# Designing an antibody Fv against ribonuclease P protein

The target is the ribonuclease P protein component from Acidobacteriota: MRPDPRLRKRSEFQLVYNRGMRVPGRFVVLFGLAHTGGACRLGITVSRKVGTAVVRNRARRRIRELFRRQPATSLFAGDVVVNARRACAGVRWSELEQDFTQCLARLVTKAARDASQSGC

The starting Fv, numbered sequentially along its heavy (H:) and light (L:) chains, is: VH: EVQLVESGGGLVQPGGSLRLSCAASGFTISDYWIHWVRQAPGKGLEWVARIDLSDDDIRYADSVKGRFTISADTSKNTAYLQMNSLRAEDTAVYYCAKSEHYPGGKGFDVWGQGTLVTVSS VL: DIQMTQSPSSLSASVGDRVTITCRASQDLSDDGFDQLAWYQQKPGKAPKLLIYWASVLQSGVPSRFSGSGSGTDFTLTISSLQPEDFATYYCQQSYDDPYTFGQGTKVEIK

This is the structural model for those sequences.
């Protein structure tokens, strides 16, 4: 269990969206912004276009559960924002899990590659 | 080097048809929303249509519903606007543009150069 | 449909002037904590160029003399010191709901 695992401030979301690496999936889009030290923190955004408040809250709950189940070895030090696509609302859990896990793996790989190739 | 390039504009008679193309490079169109926006001579910008390829969600402005069809070919990384039953008021420069679909998304961050459609007798 | 009303429709100004353009939406544009409001610059014969998104955040490559402010329904674009290349037409746009409507435009001309 990690203390305070969530992004809280609008400015933190904005920073990840603006400077983070983008990995699109079928049902989610992941953004990752690496930082030195600290825990992997999660932010979730779900547009009103995804559905009603009940639908949006279910999407948030499922994404939090998927993130919580990730082994520590499949995470990176940084902030991850997960945006639910419209199709996330009706997707079976197994398909969402596959999509999320593949996107997270791609995000971690991109973060490692960019760190080794840093010019700025 | 993210780019959109429109083509297919021209002169057509009322009641005629044209198909516009929007070729994308530097990004995959199925990862974003693609929009068509038009501008009549001397007038402002009017949003026309948008496609979300991830769930085949398509939206149109009321002024074009039933006459225009937005589509895409992911193998060519190209979106299309099929314009049927054209009217004089459809005369405009037609732009394609790219956006994100999420609430933290930027506005229309990439636009093509535009292609002119003239509907005249 | 969300109506977007810009004011003024045109203005004349000199290089170095401070210019303010307003945009009013017929409803609140906030979605999940982000204002779905953008500003564009368009020069004759060219496509629009994104200046500002989320009401107040500059797009990469946009000079710092441009700023956006406001929230909810009332928004402002400010050019702090007008330059020769800033003479153009400016549009606000909401991306909250389709149709994704633009304001009618504000033409900024040389006095």

None of these binders has been made or assayed, so every structure and binding effect is a prediction.

## Round 1: H:P103R

Problem: True or false: compared with the starting design, our baseline, H:P103R changes predicted binding very little.

Solution: False; predicted binding deteriorates sharply, and the baseline stands. In CDR-H3, H:P103 rests against target S47, whereas the arginine variant yields no reliable pose. A long, positive side chain probably fits poorly so near target R48 and K49.

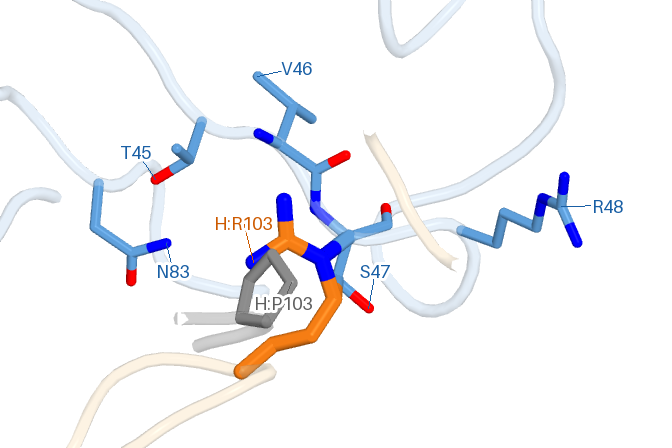
H:P103R near target S47 and R48, with the old side chain gray, the new one orange and target residues blue. The close-ups each come from a single predicted structure, whose polar contacts are dashed; the text follows the consensus of the predictions, so the two can differ.

## Round 2: L:D32S

Problem: Which way does predicted affinity move with L:D32S?

Solution: It stays about level, so the baseline stands. In CDR-L1, L:D32 packs against target T45, hydrogen-bonds to the V46 backbone and forms a salt bridge with R60. Serine keeps only the hydrogen bond, suggesting that the charge is dispensable.

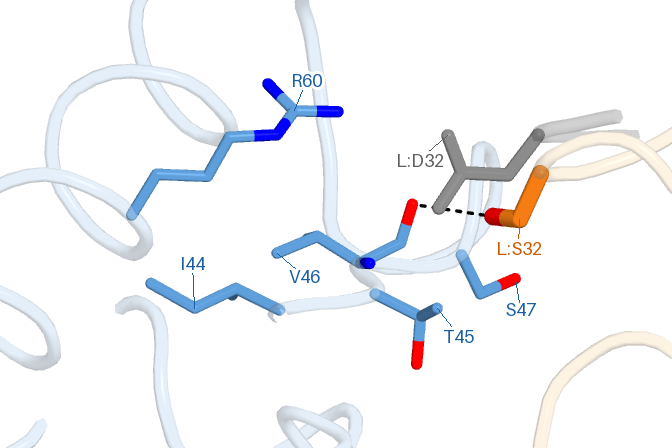
L:D32S beside target T45, V46 and R60.

## Round 3: L:D32N

Problem: Suppose we introduce L:D32N. What happens to predicted binding?

Solution: It hardly moves, and the baseline is unchanged. Asparagine, much like aspartate without the charge, preserves the contacts with target T45 and V46. Again the R60 salt bridge goes at no evident net cost.

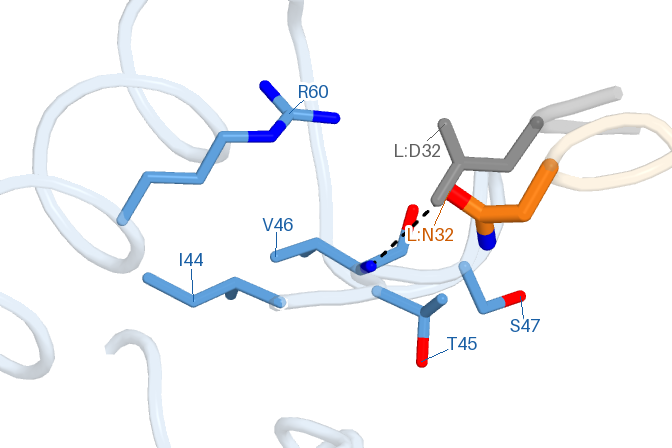
L:D32N beside target T45, V46 and R60.

## Round 4: H:H101P + L:D31Q

Problem: True or false: H:H101P + L:D31Q leaves predicted binding close to the baseline.

Solution: False; predicted binding deteriorates, and the pair is dropped. In CDR-H3, H:H101 lies against target R85, while proline only grazes R22. In CDR-L1, L:D31 packs against target S47 and R48 and hydrogen-bonds to S47 and the R48 backbone; glutamine retains just the R48 packing. Either replacement could be responsible.

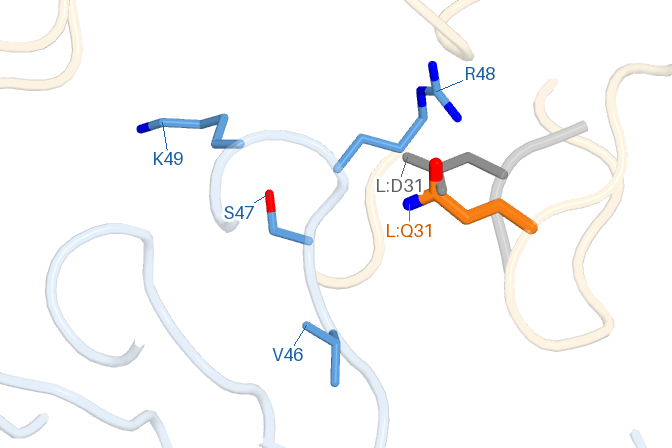
L:D31Q beside target S47, R48 and K49.

## Round 5: H:H101N + H:P103G

Problem: In which direction does H:H101N + H:P103G take predicted affinity?

Solution: Upward, and this pair enters the baseline. Asparagine keeps histidine's packing against target R85. Glycine trades proline's contact with target S47 for a backbone hydrogen bond to K49, and nearby H:K106 gains contacts with target Y17. The loop may be settling differently, but this round cannot separate the two replacements.

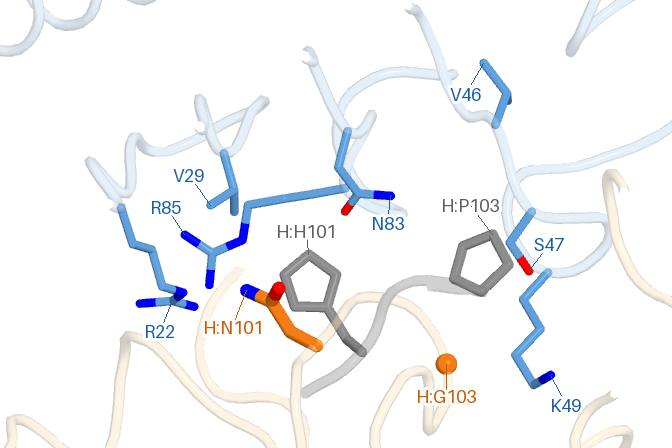
H:H101N + H:P103G with target S47, K49 and R85.

## Round 6: L:V57S

Problem: Say we introduce L:V57S. How does predicted binding respond?

Solution: It increases, and L:V57S joins the baseline. In CDR-L2, valine only brushes target Q14 and N18. Serine packs against Q14 and hydrogen-bonds to it, and H:K106 gains a hydrogen bond to target N18. A hydroxyl plausibly suits these helix amides better than a nonpolar branch does.

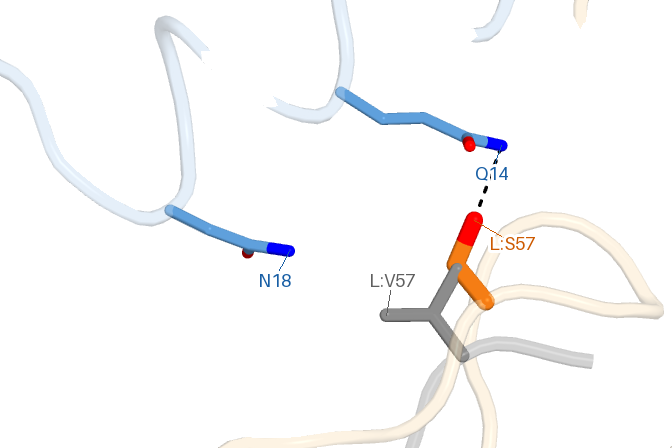
L:V57S facing target Q14 and N18.

## Round 7: L:Y100D

Problem: True or false: L:Y100D makes little difference to predicted binding.

Solution: True, so we keep the baseline. In CDR-L3, tyrosine packs against target K49, and aspartate forms a salt bridge with it instead. L:D98 also pairs with that lysine, but the positive H:R50 now lies near it and L:Y96 loses its backbone hydrogen bond to it. These gains and losses may simply cancel.

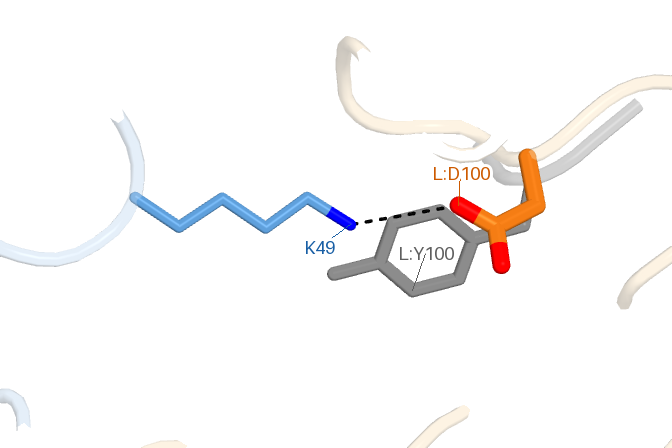
L:Y100D beside target K49.

## Round 8: H:Y102M

Problem: Where does predicted affinity go with H:Y102M?

Solution: Downward, and tyrosine stays. From CDR-H3, H:Y102 covers target V29, F31, N83 and R85. Methionine keeps F31 and N83 and reaches Y17, but leaves V29 and R85. Target R85 also loses its salt bridge with H:D52 and its hydrogen bond with H:S54. A broad, rigid ring probably fits this strand surface, and steadies R85, better than a flexible chain.

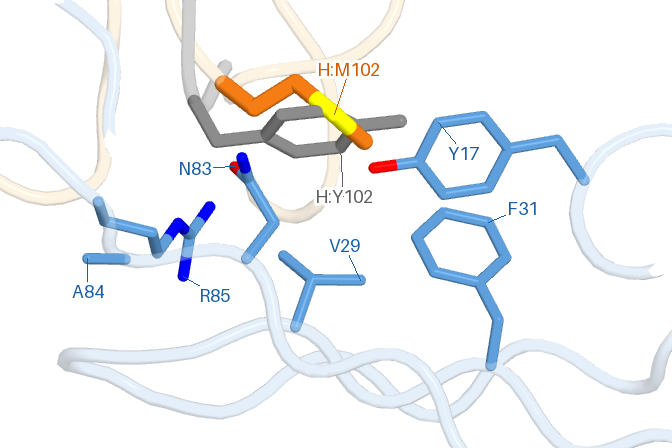
H:Y102M among target Y17, V29, F31, N83 and R85.

## Round 9: H:G104R + L:D31Y

Problem: Suppose we introduce H:G104R + L:D31Y. What becomes of predicted binding?

Solution: It decreases steeply, and neither replacement is kept. In CDR-H3, glycine scarcely meets target S47, while arginine packs against T45. The tyrosine loses aspartate's hydrogen bond to target S47 but keeps the one to the R48 backbone, and adds packing and hydrogen bonds at V46 and R56.

Elsewhere, H:D52 and H:N101 lose target R85, and H:Y102 loses V29. The added bulk or positive charge may disturb the heavy chain's fit, though we cannot blame either replacement alone.

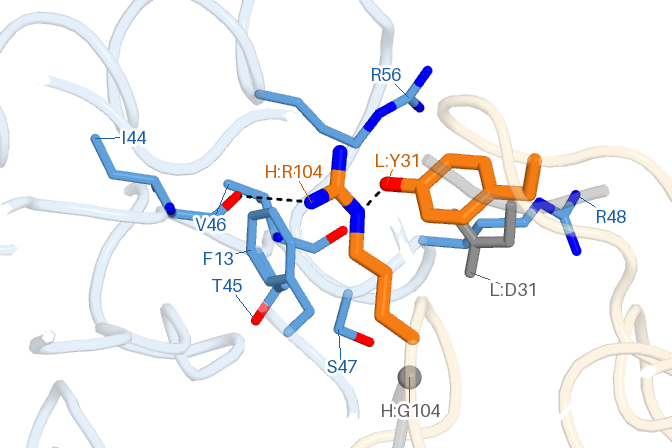
H:G104R + L:D31Y around target T45, V46, S47, R48 and R56.

## Round 10: H:G103P

Problem: True or false: compared with the baseline, H:G103P barely alters predicted binding.

Solution: False; predicted binding improves, and proline returns to the baseline. Glycine's backbone hydrogen bond to target K49 gives way to packing against S47, K49 and R86, and H:D55 switches its salt bridge from target R86 to R85. Proline likely fills the space and stiffens the loop without arginine's length or charge. This also suggests that H:H101N drove the gain in round 5.

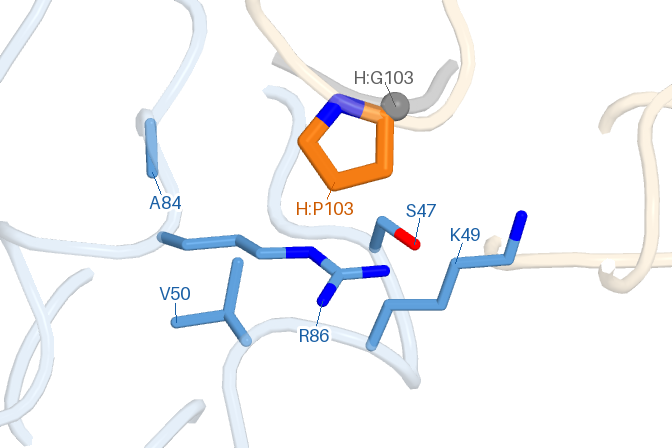
H:G103P among target S47, K49 and R86.

## Round 11: H:D52Y + L:Y96W

Problem: Which way does H:D52Y + L:Y96W move predicted affinity?

Solution: Far downward, so the baseline holds. In CDR-H2, tyrosine exchanges the H:D52 salt bridge with target R85 for packing and a hydrogen bond. In CDR-L3, tryptophan still packs against target R48 and keeps the backbone hydrogen bond to K49, but loses the hydrogen bonds L:Y96 makes to R48. Both arginines seem less well matched, although the two effects cannot be disentangled.

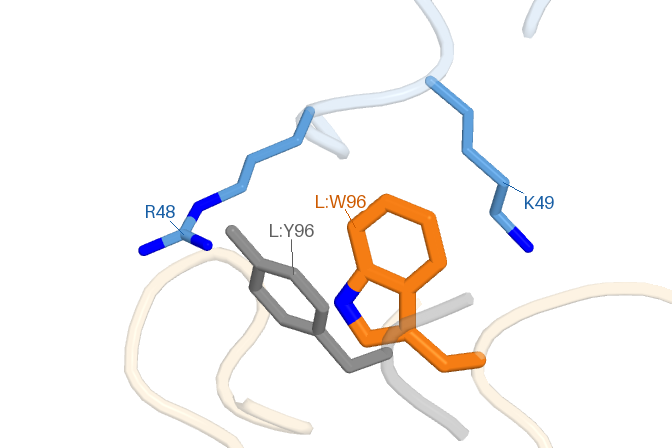
L:Y96W beside target R48 and K49.

## Round 12: H:S54G

Problem: Say we introduce H:S54G. What happens to predicted binding?

Solution: It stays roughly put, as does the baseline. In CDR-H2, serine hydrogen-bonds to target R85, which glycine hardly reaches. The bond seems expendable, perhaps because H:D52 and H:D55 already pair with that arginine.

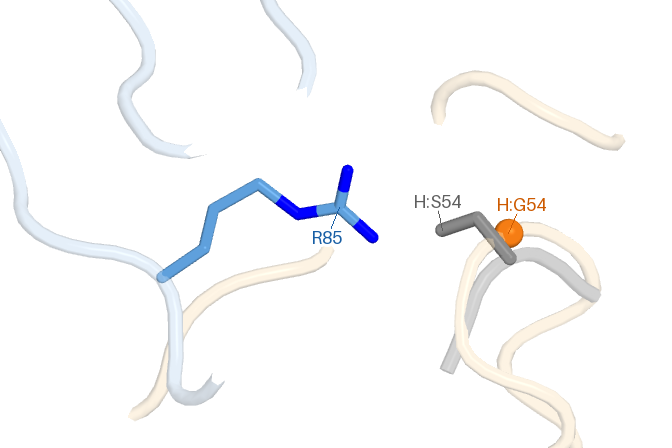
H:S54G beside target R85.

## Round 13: L:D32E

Problem: True or false: L:D32E changes predicted binding very little.

Solution: True, and aspartate stays. The longer glutamate keeps the salt bridge with target R60 and the packing against V46, but loses the hydrogen bond to the V46 backbone. Serine and asparagine keep that bond and lose the bridge with much the same result, so neither interaction looks essential by itself.

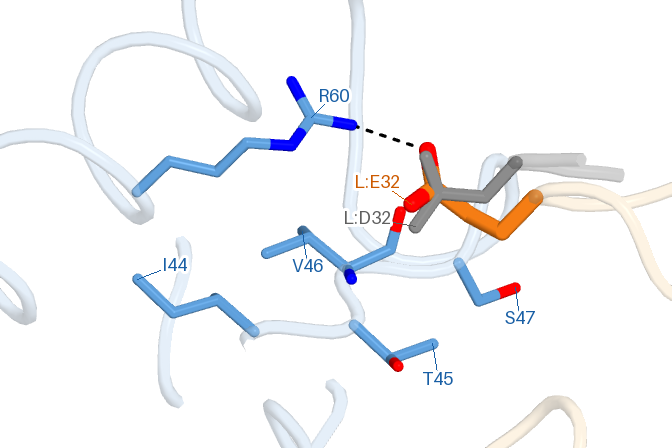
L:D32E beside target V46 and R60.

## Round 14: L:D31Q + L:Q59A

Problem: In which direction does predicted affinity move with L:D31Q + L:Q59A?

Solution: Sharply downward, and the pair is discarded. Glutamine again keeps only the packing against target R48, losing aspartate's hydrogen bonds to S47 and R48. In CDR-L2, L:Q59 just skims target N18, and alanine makes no lasting contact. The pose shifts, with H:D52 leaving target R85 for K49. Since L:Q59 touches so little, L:D31Q is the likelier cause, but it is never tried alone.

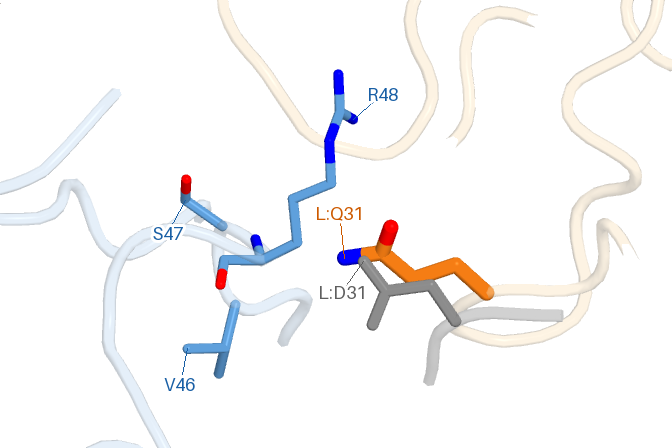
L:D31Q beside target V46, S47 and R48.

## What this target wants

The best design overall is the round 10 baseline, which differs from the start by H:H101N + L:V57S. It is predicted to bind far better, with a confidently modelled interface.

Its sequence is: VH: EVQLVESGGGLVQPGGSLRLSCAASGFTISDYWIHWVRQAPGKGLEWVARIDLSDDDIRYADSVKGRFTISADTSKNTAYLQMNSLRAEDTAVYYCAKSENYPGGKGFDVWGQGTLVTVSS VL: DIQMTQSPSSLSASVGDRVTITCRASQDLSDDGFDQLAWYQQKPGKAPKLLIYWASSLQSGVPSRFSGSGSGTDFTLTISSLQPEDFATYYCQQSYDDPYTFGQGTKVEIK

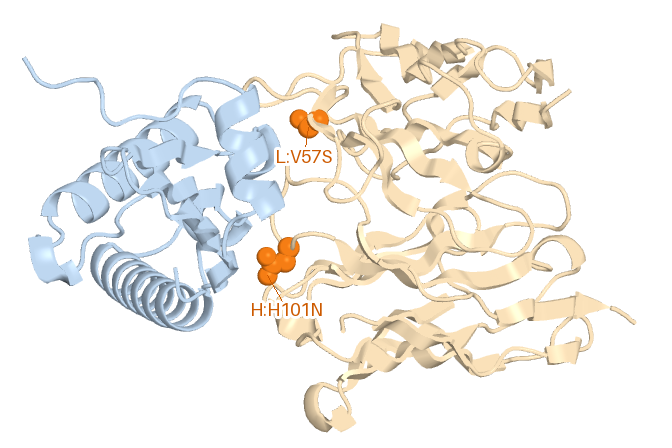
The whole final complex, with the target pale blue, the binder pale orange and the side chains that differ from the start as orange spheres.

In CDR-H3, the predictions favor asparagine at H:101, which hydrogen-bonds to target R22 and, through its backbone, to R85. They favor tyrosine's ring at H:102 over target V29 and F31, and a compact proline at H:103. Against the target's helix, they favor a small polar side chain at L:57 for Q14, while L:F34 and L:W54 pack against target F13.

Acidic side chains meet the target's arginines: H:E100 pairs with R22, H:D52 and H:D55 with R85, H:D57 with R86, and L:D97 with R48. L:D31 and L:Y96 hydrogen-bond to the target around S47 and R48. Keeping those two and H:D52 looks prudent, although they are only ever replaced in pairs.

Not every polar contact matters, since L:32, L:100 and H:54 tolerate the replacements tried. The predictions argue against arginine at H:103, methionine at H:102, and combinations that strip hydrogen bonds from target S47 and R48 while disturbing the contacts around R85.